Binder recognition of a Streptomyces cobalamin-dependent protein

The target is a cobalamin-dependent protein from Streptomyces. The site considered here comprises a helix, the loop leading into it, and neighbouring surface that mixes nonpolar and charged side chains.

The target sequence is: MNDSVVIAVHPDHRATEPVGPVGTPAAAAGPVVLACVPGEQHSLALEALHAGLVELGLPTRMFGAAVPTEALTAAVRRLGPKAVLLWAQTRSTADLPLARHVADTRWGVKGARGHPAVLLGGPGWAGRPVRGMLRPPGLRDALGTLSALYDPLAPVTRS

The binder, a helical miniprotein of 93 residues, starts as: GEEERARLFARIYSLLGGKVKKYFKEVRDFFKDKPPDLKGKRVYRIFRRILREIEKEIEETEDEEEKEELEEAREDIKALYKFLTGEDIDDED

The predicted pose of the binder on its target:
């Protein structure tokens, strides 16, 4: 039996954000999780992104500055996010192994497991290998990328 | 124009007080309406003004906790500028 996120995550009765039927509004999809990585105290850009996402009506969970590793990973498994954006301003805070771990997180039942899109925000990630993850260069691109994840009619020409 | 710049200044300054979502509508609209202008001297001057005020308060503050909070806010403003414009603010003078 593989790691079953459904059982091991908080026994919240409506636990994970279910993947809604086709055409269901964003309320049925998992949220965008916003967090600064451990040790990263610079959160204003993340707050700007949070405000933009709320303006667009996208479901969000803002965790703020210096989110401990254990709290982040538990939250990802509990919330089943559509996307996680990890903010790091410096190379010393840009914890790529943590980002990779988040990107590899799965939840739900075998055969229907969800996983997050991972976006790497901030200059700390510059020049890093980001295979399988996205590095939006700024607010406008981050908003566009995250919006597209919630548009069921958006073309999916690159996965 | 100049009126939007003044409003951008006021909104960014109030982000130091934690009222982010109330003000980001106009930051987004400003960015959308004038994407080339975000790299222009008007946005730069607004952020320089904010940073200058913070730096002045850092010099005048005797309480170490308040000084540390101001220094963190200063770095946050720099990161916000970079996120909004794609450029570092203090690299050139």
């Amino acid at each position: 039996m593989n790691d079953s996120v459904v059982i091991a995550v908080h026994p919240d009765h409506r636990a994970t954000e279910p993947v809604g039927p086709v055409g269901t509004p964003a309320a049925a999809a998992g949220p965008v999780v916003l967090a600064c990585v451990p040790g990263e105290q610079h959160s204003l850009a993340l707050e700007a992104l949070h405000a933009g996402l709320v303006e667009l009506g996208l479901p969000t969970r803002m965790f703020g500055a210096a989110v401990p590793t254990e709290a982040l990973t538990a939250a990802v498994r509990r919330l089943g996010p559509k996307a996680v954006l990890l903010w790091a301003q410096t190379r010393s805070t840009a914890d790529l192994p943590l980002a990779r771990h988040v990107a590899d997180t799965r939840w739900g039942v075998k055969g229907a497991r969800g996983h997050p899109a991972v976006l790497l925000g901030g200059p700390g990630w510059a020049g890093r290998p980001v295979r399988g993850m996205l590095r939006p260069p700024g607010l406008r691109d981050a908003l566009g990328t995250l919006s597209a994840l919630y548009d069921p009619l958006a073309p999916v020409t690159r996965s | 124009g100049e009126e939007e710049r003044a409003r951008l200044f006021a909104r960014i300054y109030s982000l130091l007080g934690g009222k982010v979502k109330k003000y980001f509508k106009e930051v987004r609209d400003f960015f959308k309406d004038k994407p080339p202008d975000l790299k222009g001297k008007r946005v730069y001057r607004i952020f320089r003004r904010i940073l200058r005020e913070i730096e002045k308060e850092i010099e005048e503050t005797e309480d170490e906790e308040e000084k540390e909070e101001l220094e963190e806010a200063r770095e946050d403003i720099k990161a916000l500028y970079k996120f909004l414009t794609g450029e570092d603010i203090d690299d050139e003078d």

All structures and outcomes here are computational predictions, untested by experiment. Each trial edits the best design so far, called the parent sequence, and is compared with it.

The first trial makes the edit Arg48Lys in the binder's third helix, and predicted binding is essentially unchanged. The starting design cannot be placed reliably on the target, and the lysine, which keeps the positive charge, finds no lasting contact. The edit is dropped.

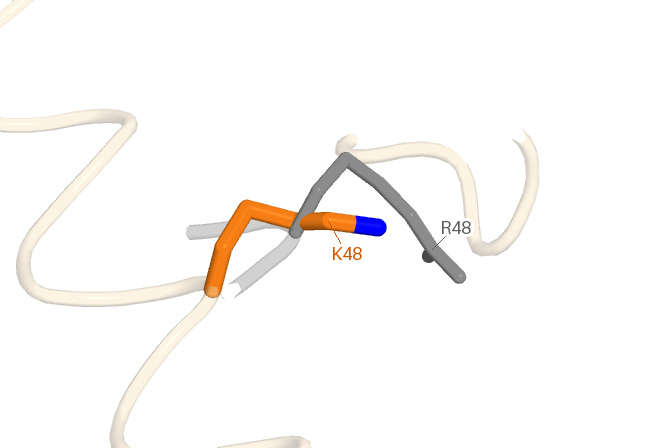
Arg48Lys is shown with no target residue near enough to draw; in close-ups the old side chain is gray, the new one orange and target residues blue. Each close-up shows one of several predicted models, with close polar atoms joined by dashes; the text counts only contacts that most of the models share.

Ala79Lys, in the fourth helix, is predicted to diminish binding. Neither version has a dependable placement, so contacts cannot explain the difference. Alanine stays.

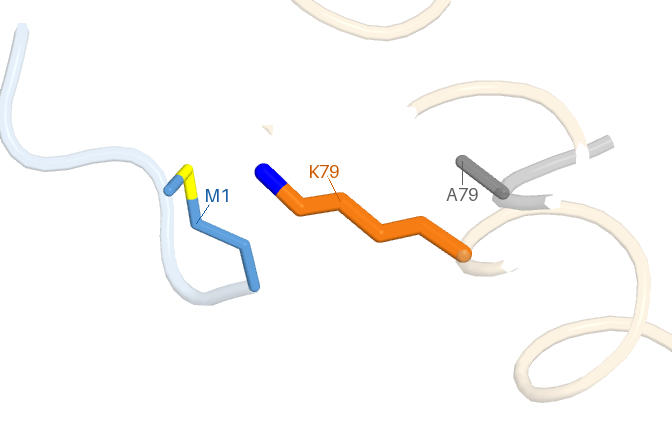
Ala79Lys is shown with target Met1, the old binder overlaid on the new pose.

With Glu4Ala, in the first helix, predicted affinity increases greatly. The binder now takes a defined position, although Ala4 itself has no steady partner. Removing a negative charge may relieve repulsion from acidic target residues, and alanine may also stabilize the helix. This variant becomes the parent sequence.

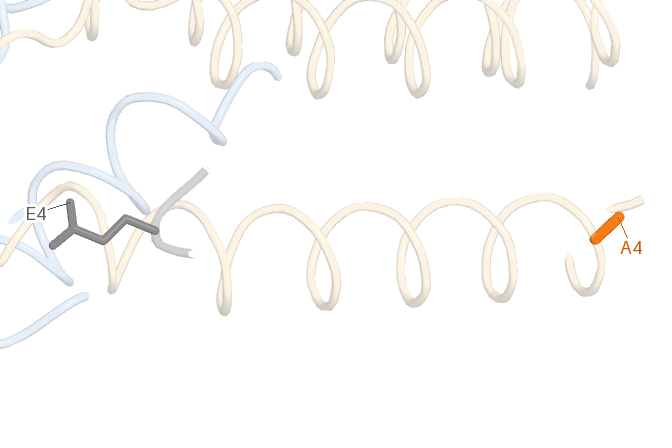
Glu4Ala is shown with the old binder overlaid on the new pose and no target residue in range.

The next trial pairs Lys25Glu in the second helix with Asp76Asn in the fourth, and the modelled interface deteriorates. Position 25 engages the target in neither form. Asp76 rests against target His42 and Leu44 and hydrogen-bonds to the backbone of Ser43 and Leu44, as does asparagine. A target helix begins here, and the exposed amide groups of a first turn generally suit a negative charge. Losing that charge is a plausible cause, but the edits are not separated. Neither is kept.

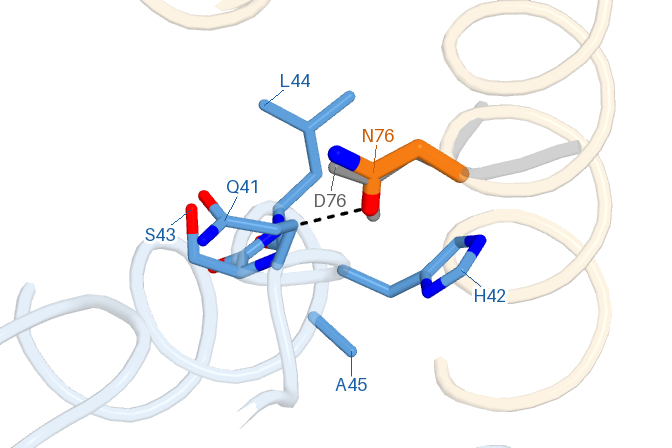
Asp76Asn is shown with target Gln41, His42, Ser43, Leu44 and Ala45.

Asp76Leu is predicted to diminish binding severely. The binder no longer has a reliable placement. Leucine is close to aspartate in size and branching, but its side chain cannot hydrogen-bond to the target backbone, which suggests that shape alone is insufficient here. Asp76 remains.

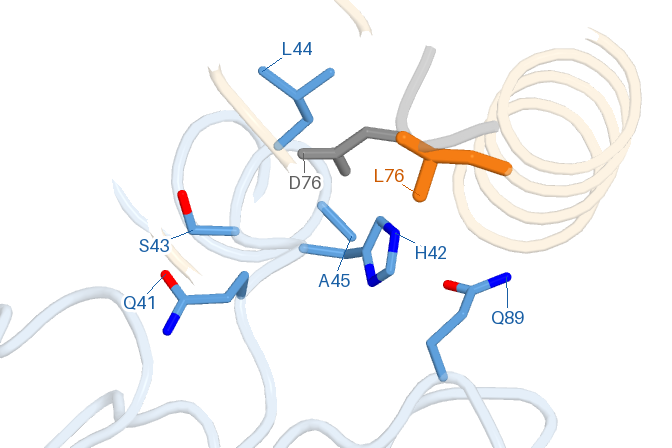
Asp76Leu is shown with target Gln41 through Ala45 and Gln89.

Phe83Ile, farther along the fourth helix, sharply decreases predicted affinity. In the parent sequence, Phe83 nestles among target Ala45, Leu49, Trp87, Gly138 and Leu139, and its backbone hydrogen-bonds to that of Leu139. With isoleucine the arrangement of the complex becomes uncertain. A shorter, branched side chain probably cannot fill the space of the ring, despite being hydrophobic. The edit is discarded.

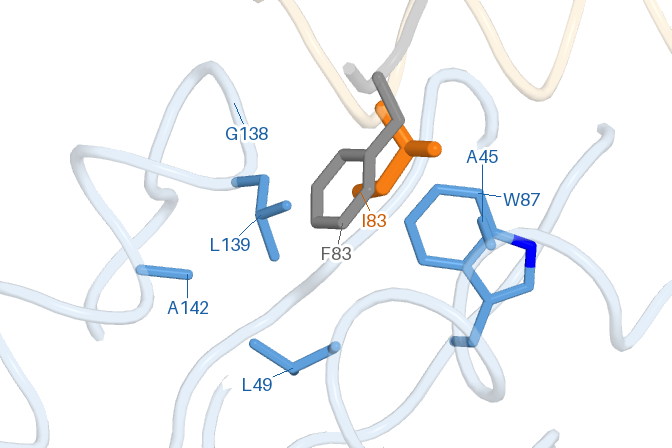
Phe83Ile is shown among target Ala45, Leu49, Trp87, Gly138, Leu139 and Ala142.

After Tyr44Arg, in the binder's third helix, the modelled interface improves. The binder shifts on the target, yet neither tyrosine nor arginine holds a contact with it. The effect appears indirect, and the contacts offer no mechanism. Arg44 is carried forward.

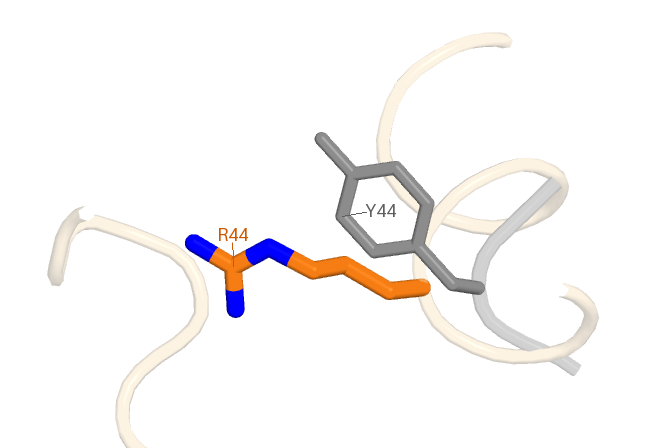
Tyr44Arg is shown with no target residue close enough to draw.

Gly1Ala and Glu2Gly, made together at the binder's amino terminus, leave predicted affinity about level. Position 1 only grazes target Glu55 before and after, and position 2 has no regular partner. The parent sequence stands.

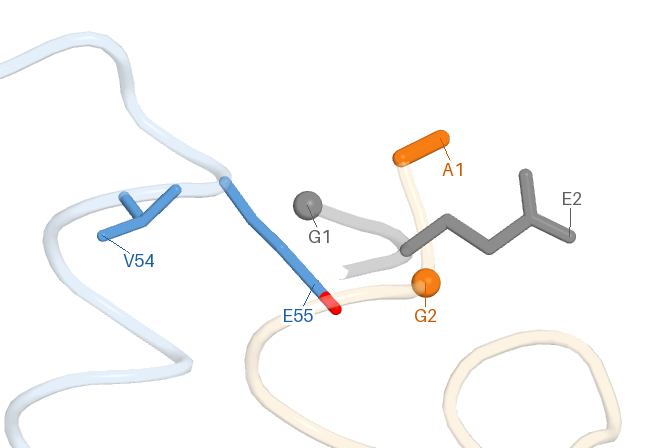
Gly1Ala and Glu2Gly are shown with target Val54 and Glu55.

With Asp76Gln, the modelled interface deteriorates drastically. Aspartate's hydrogen bonds to target Ser43 and Leu44 give way to a complex too uncertain to interpret. Glutamine can form hydrogen bonds, but it is longer and uncharged, and either difference could matter at the start of a helix. The edit is not adopted.

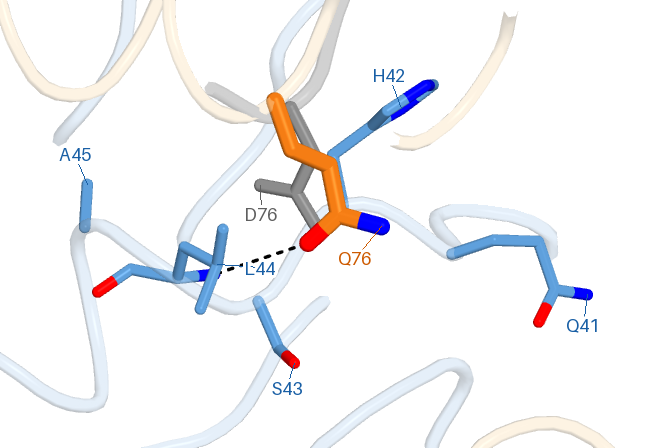
Asp76Gln is shown with target Gln41 through Ala45.

Glu72Phe, in the fourth helix, makes little difference to predicted binding. Glutamate hydrogen-bonds to target His42, whereas phenylalanine lies against Gln41 and His42. A polar interaction seems to be traded for packing of similar worth, and the parent sequence keeps Glu72.

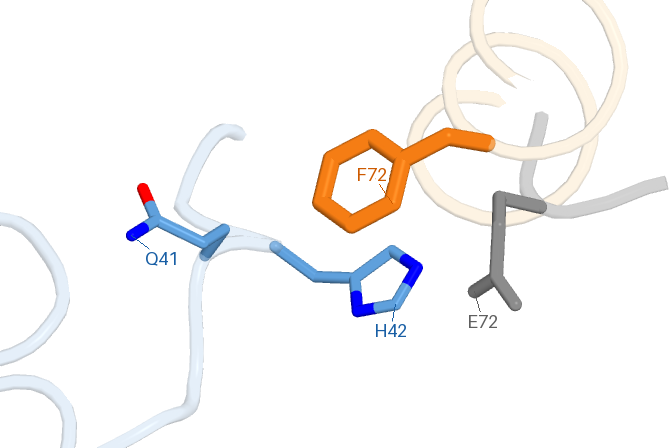
Glu72Phe is shown with target Gln41 and His42.

Glu2Ser in the amino-terminal loop and Arg5Tyr in the first helix are together predicted to boost binding. Ser2 brushes target Glu55, where Glu2 had no lasting contact. Arg5 only skimmed Glu55, while Tyr5 settles against target Ala51. The ring may usefully cover that small nonpolar side chain, and serine removes a negative charge near an acidic residue, but their shares cannot be assigned. Both enter the parent sequence.

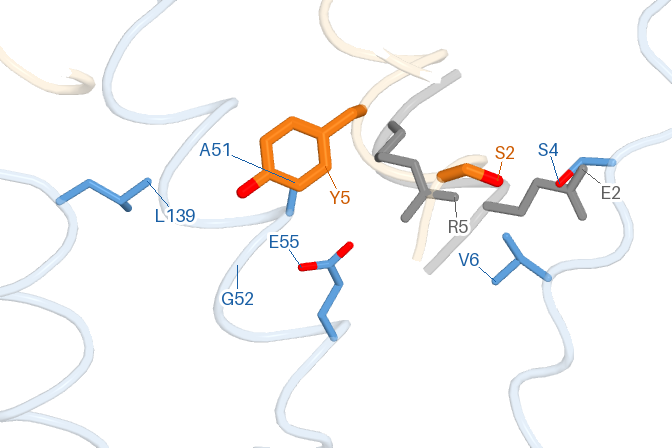
Arg5Tyr and Glu2Ser are shown with target residues including Ala51, Gly52 and Glu55, the old binder overlaid on the new pose.

Phe83Pro causes a steep decrease in predicted affinity. The ring that lay against target Leu49, Trp87 and Leu139 is gone, and no trustworthy placement remains. Proline may also distort the helix and disturb the backbone hydrogen bond to Leu139, although the isoleucine result suggests that losing the ring is costly enough. Phe83 is retained.

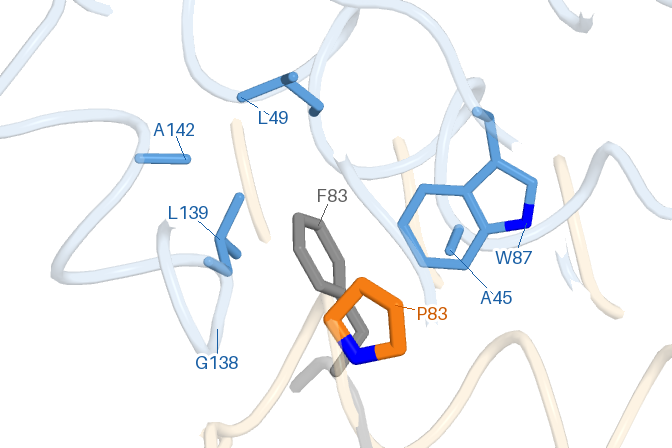
Phe83Pro is shown with target residues including Leu49, Trp87 and Leu139, the variant overlaid on the earlier design's pose.

When Pro35Phe, in the loop after the second helix, is combined with Glu72Phe, the modelled interface improves. Pro35 had no stable contact, but Phe35 reaches target Gly52, Leu139 and Leu143. Phe72 again exchanges the His42 hydrogen bond for packing against Gln41 and His42, and binder Ala4 gains contact with target Val54. Because Glu72Phe alone was neutral, the new hydrophobic contact at position 35 is the likelier cause, though that comparison used an earlier parent sequence. Both edits are kept.

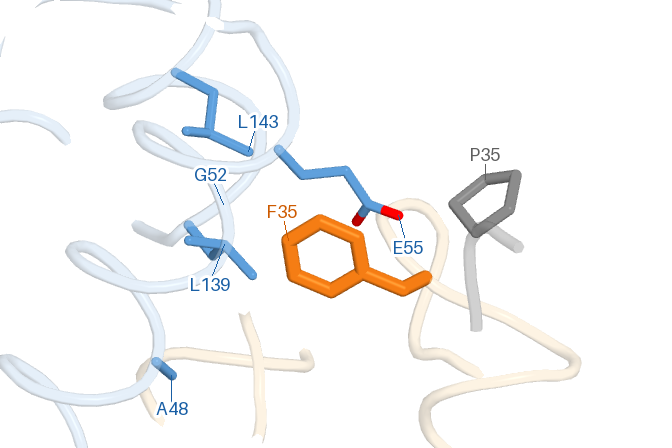
Pro35Phe is shown with target Ala48, Gly52, Glu55, Leu139 and Leu143, the old binder overlaid on the new pose.

Arg7Lys, in the first helix, is tried with Asp76Gln, and predicted affinity decreases. Arg7 lies against target Glu47 and forms a salt bridge with it, whereas the shorter lysine sustains neither interaction. In this background Gln76 does reproduce aspartate's contacts. Elsewhere, binder Tyr5 parts from target Ala51, binder Leu15 from target Leu44, and binder Glu75 loses a backbone hydrogen bond to target Gln89. Either edit could contribute, and both are set aside.

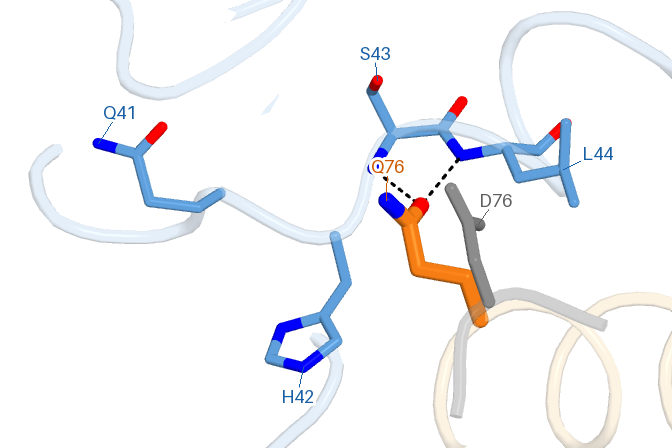
Asp76Gln is shown with target Gln41 through Leu44, the old binder overlaid on the new pose.

Ala4Tyr in the first helix and Ile77Asn in the fourth are predicted to diminish binding greatly. Tyr4 extends alanine's contact with target Val54 to Ala51 and Glu55, but binder Tyr5 loses packing against Glu55, and binder Arg7 loses its packing and salt bridge with Glu47. Ile77 sat against target Leu44, which asparagine scarcely reaches. The bulky ring may displace its neighbours, while the polar amide probably covers leucine poorly. Their effects are unresolved, and neither edit is kept.

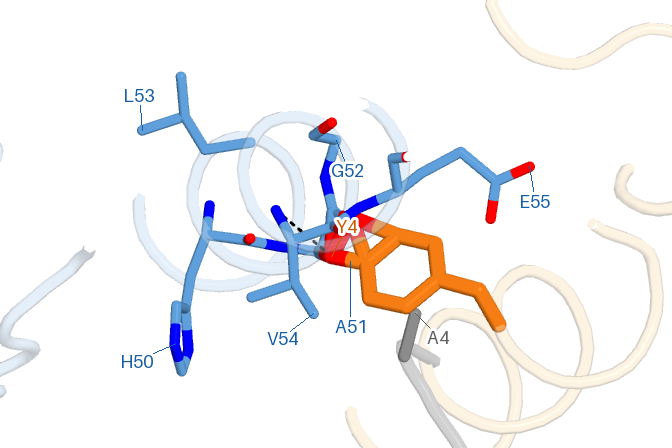
Ala4Tyr is shown with target His50 through Glu55.

Val27Leu, in the second helix, increases predicted affinity. Neither residue makes a persistent target contact, so the interface supplies no explanation. Leucine's greater preference for helices, or better packing within the binder, may help. Leu27 joins the parent sequence.

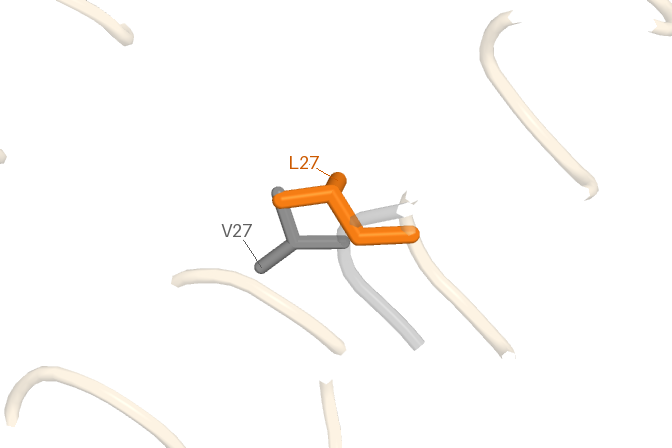
Val27Leu is shown with no target residue in drawing range.

With Arg49Leu, in the binder's third helix, the modelled interface is about as good as before. Neither side chain engages the target. A hydrogen bond from binder Arg11 to target Ser43 disappears at no evident cost, suggesting that it contributes little. The parent sequence is unchanged.

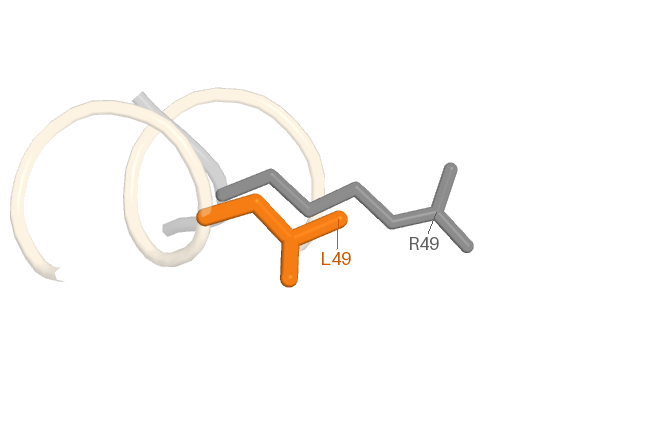
Arg49Leu is shown with no target residue near enough to include.

Asp76Gln and Ala79Gly, both in the fourth helix, are predicted to diminish binding. Gln76 preserves aspartate's contacts, and glycine, like alanine, only brushes target Ala45 and Gln89. Binder Arg7 loses its packing and salt bridge with target Glu47, which pairs with binder Arg11 instead, and binder Ile77 leaves target Leu44. The cost fits the other glutamine variants, though glycine may also loosen the helix. Both edits are dropped.

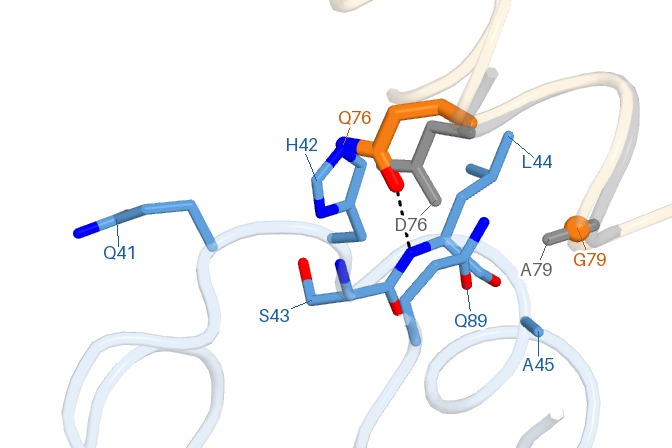
Asp76Gln and Ala79Gly are shown with target Gln41 through Ala45 and Gln89.

The best design overall carries Glu2Ser, Glu4Ala, Arg5Tyr, Val27Leu, Pro35Phe, Tyr44Arg and Glu72Phe. Its interface is modelled with confidence, and its predicted binding is far better than that of the start.

Its sequence is: GSEAYARLFARIYSLLGGKVKKYFKELRDFFKDKFPDLKGKRVRRIFRRILREIEKEIEETEDEEEKEELEFAREDIKALYKFLTGEDIDDED

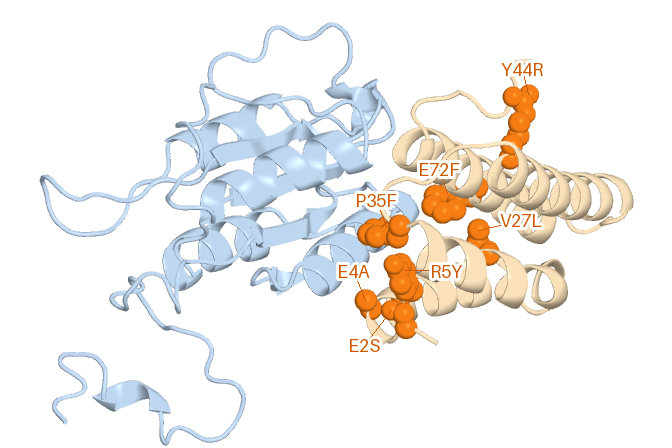
The final complex is shown with the target pale blue, the binder pale orange and side chains that differ from the start as orange spheres.

The predictions favor a binder anchored through its fourth helix by Asp76 and Phe83. Position 76 suits a short, negatively charged side chain that accepts hydrogen bonds from the backbone of target Ser43 and Leu44. Every variant with asparagine, glutamine or leucine there has lower predicted affinity, even when the contacts survive. Position 83 suits an aromatic ring among target Leu49, Trp87 and Leu139, and neither isoleucine nor proline substitutes for it.

Around these anchors, the favored model surrounds target Leu44 with binder Ile12, Leu15, Ile77 and Leu80, and pairs binder Arg7 with target Glu47 and binder Asp37 with target Arg140. It lays Phe35 against target Leu139 and Leu143 and Tyr5 against target Ala51, although each ring arrived with another edit. Position 4, near target Val54 and Glu55, does best small and uncharged, and glutamate there is to be avoided. Paired edits also caution against bulk at position 4, lysine at 7 and a polar residue at 77. Finally, the predictions favor binder Leu27 and Arg44, which make no lasting target contact, so positions outside the interface deserve attention too.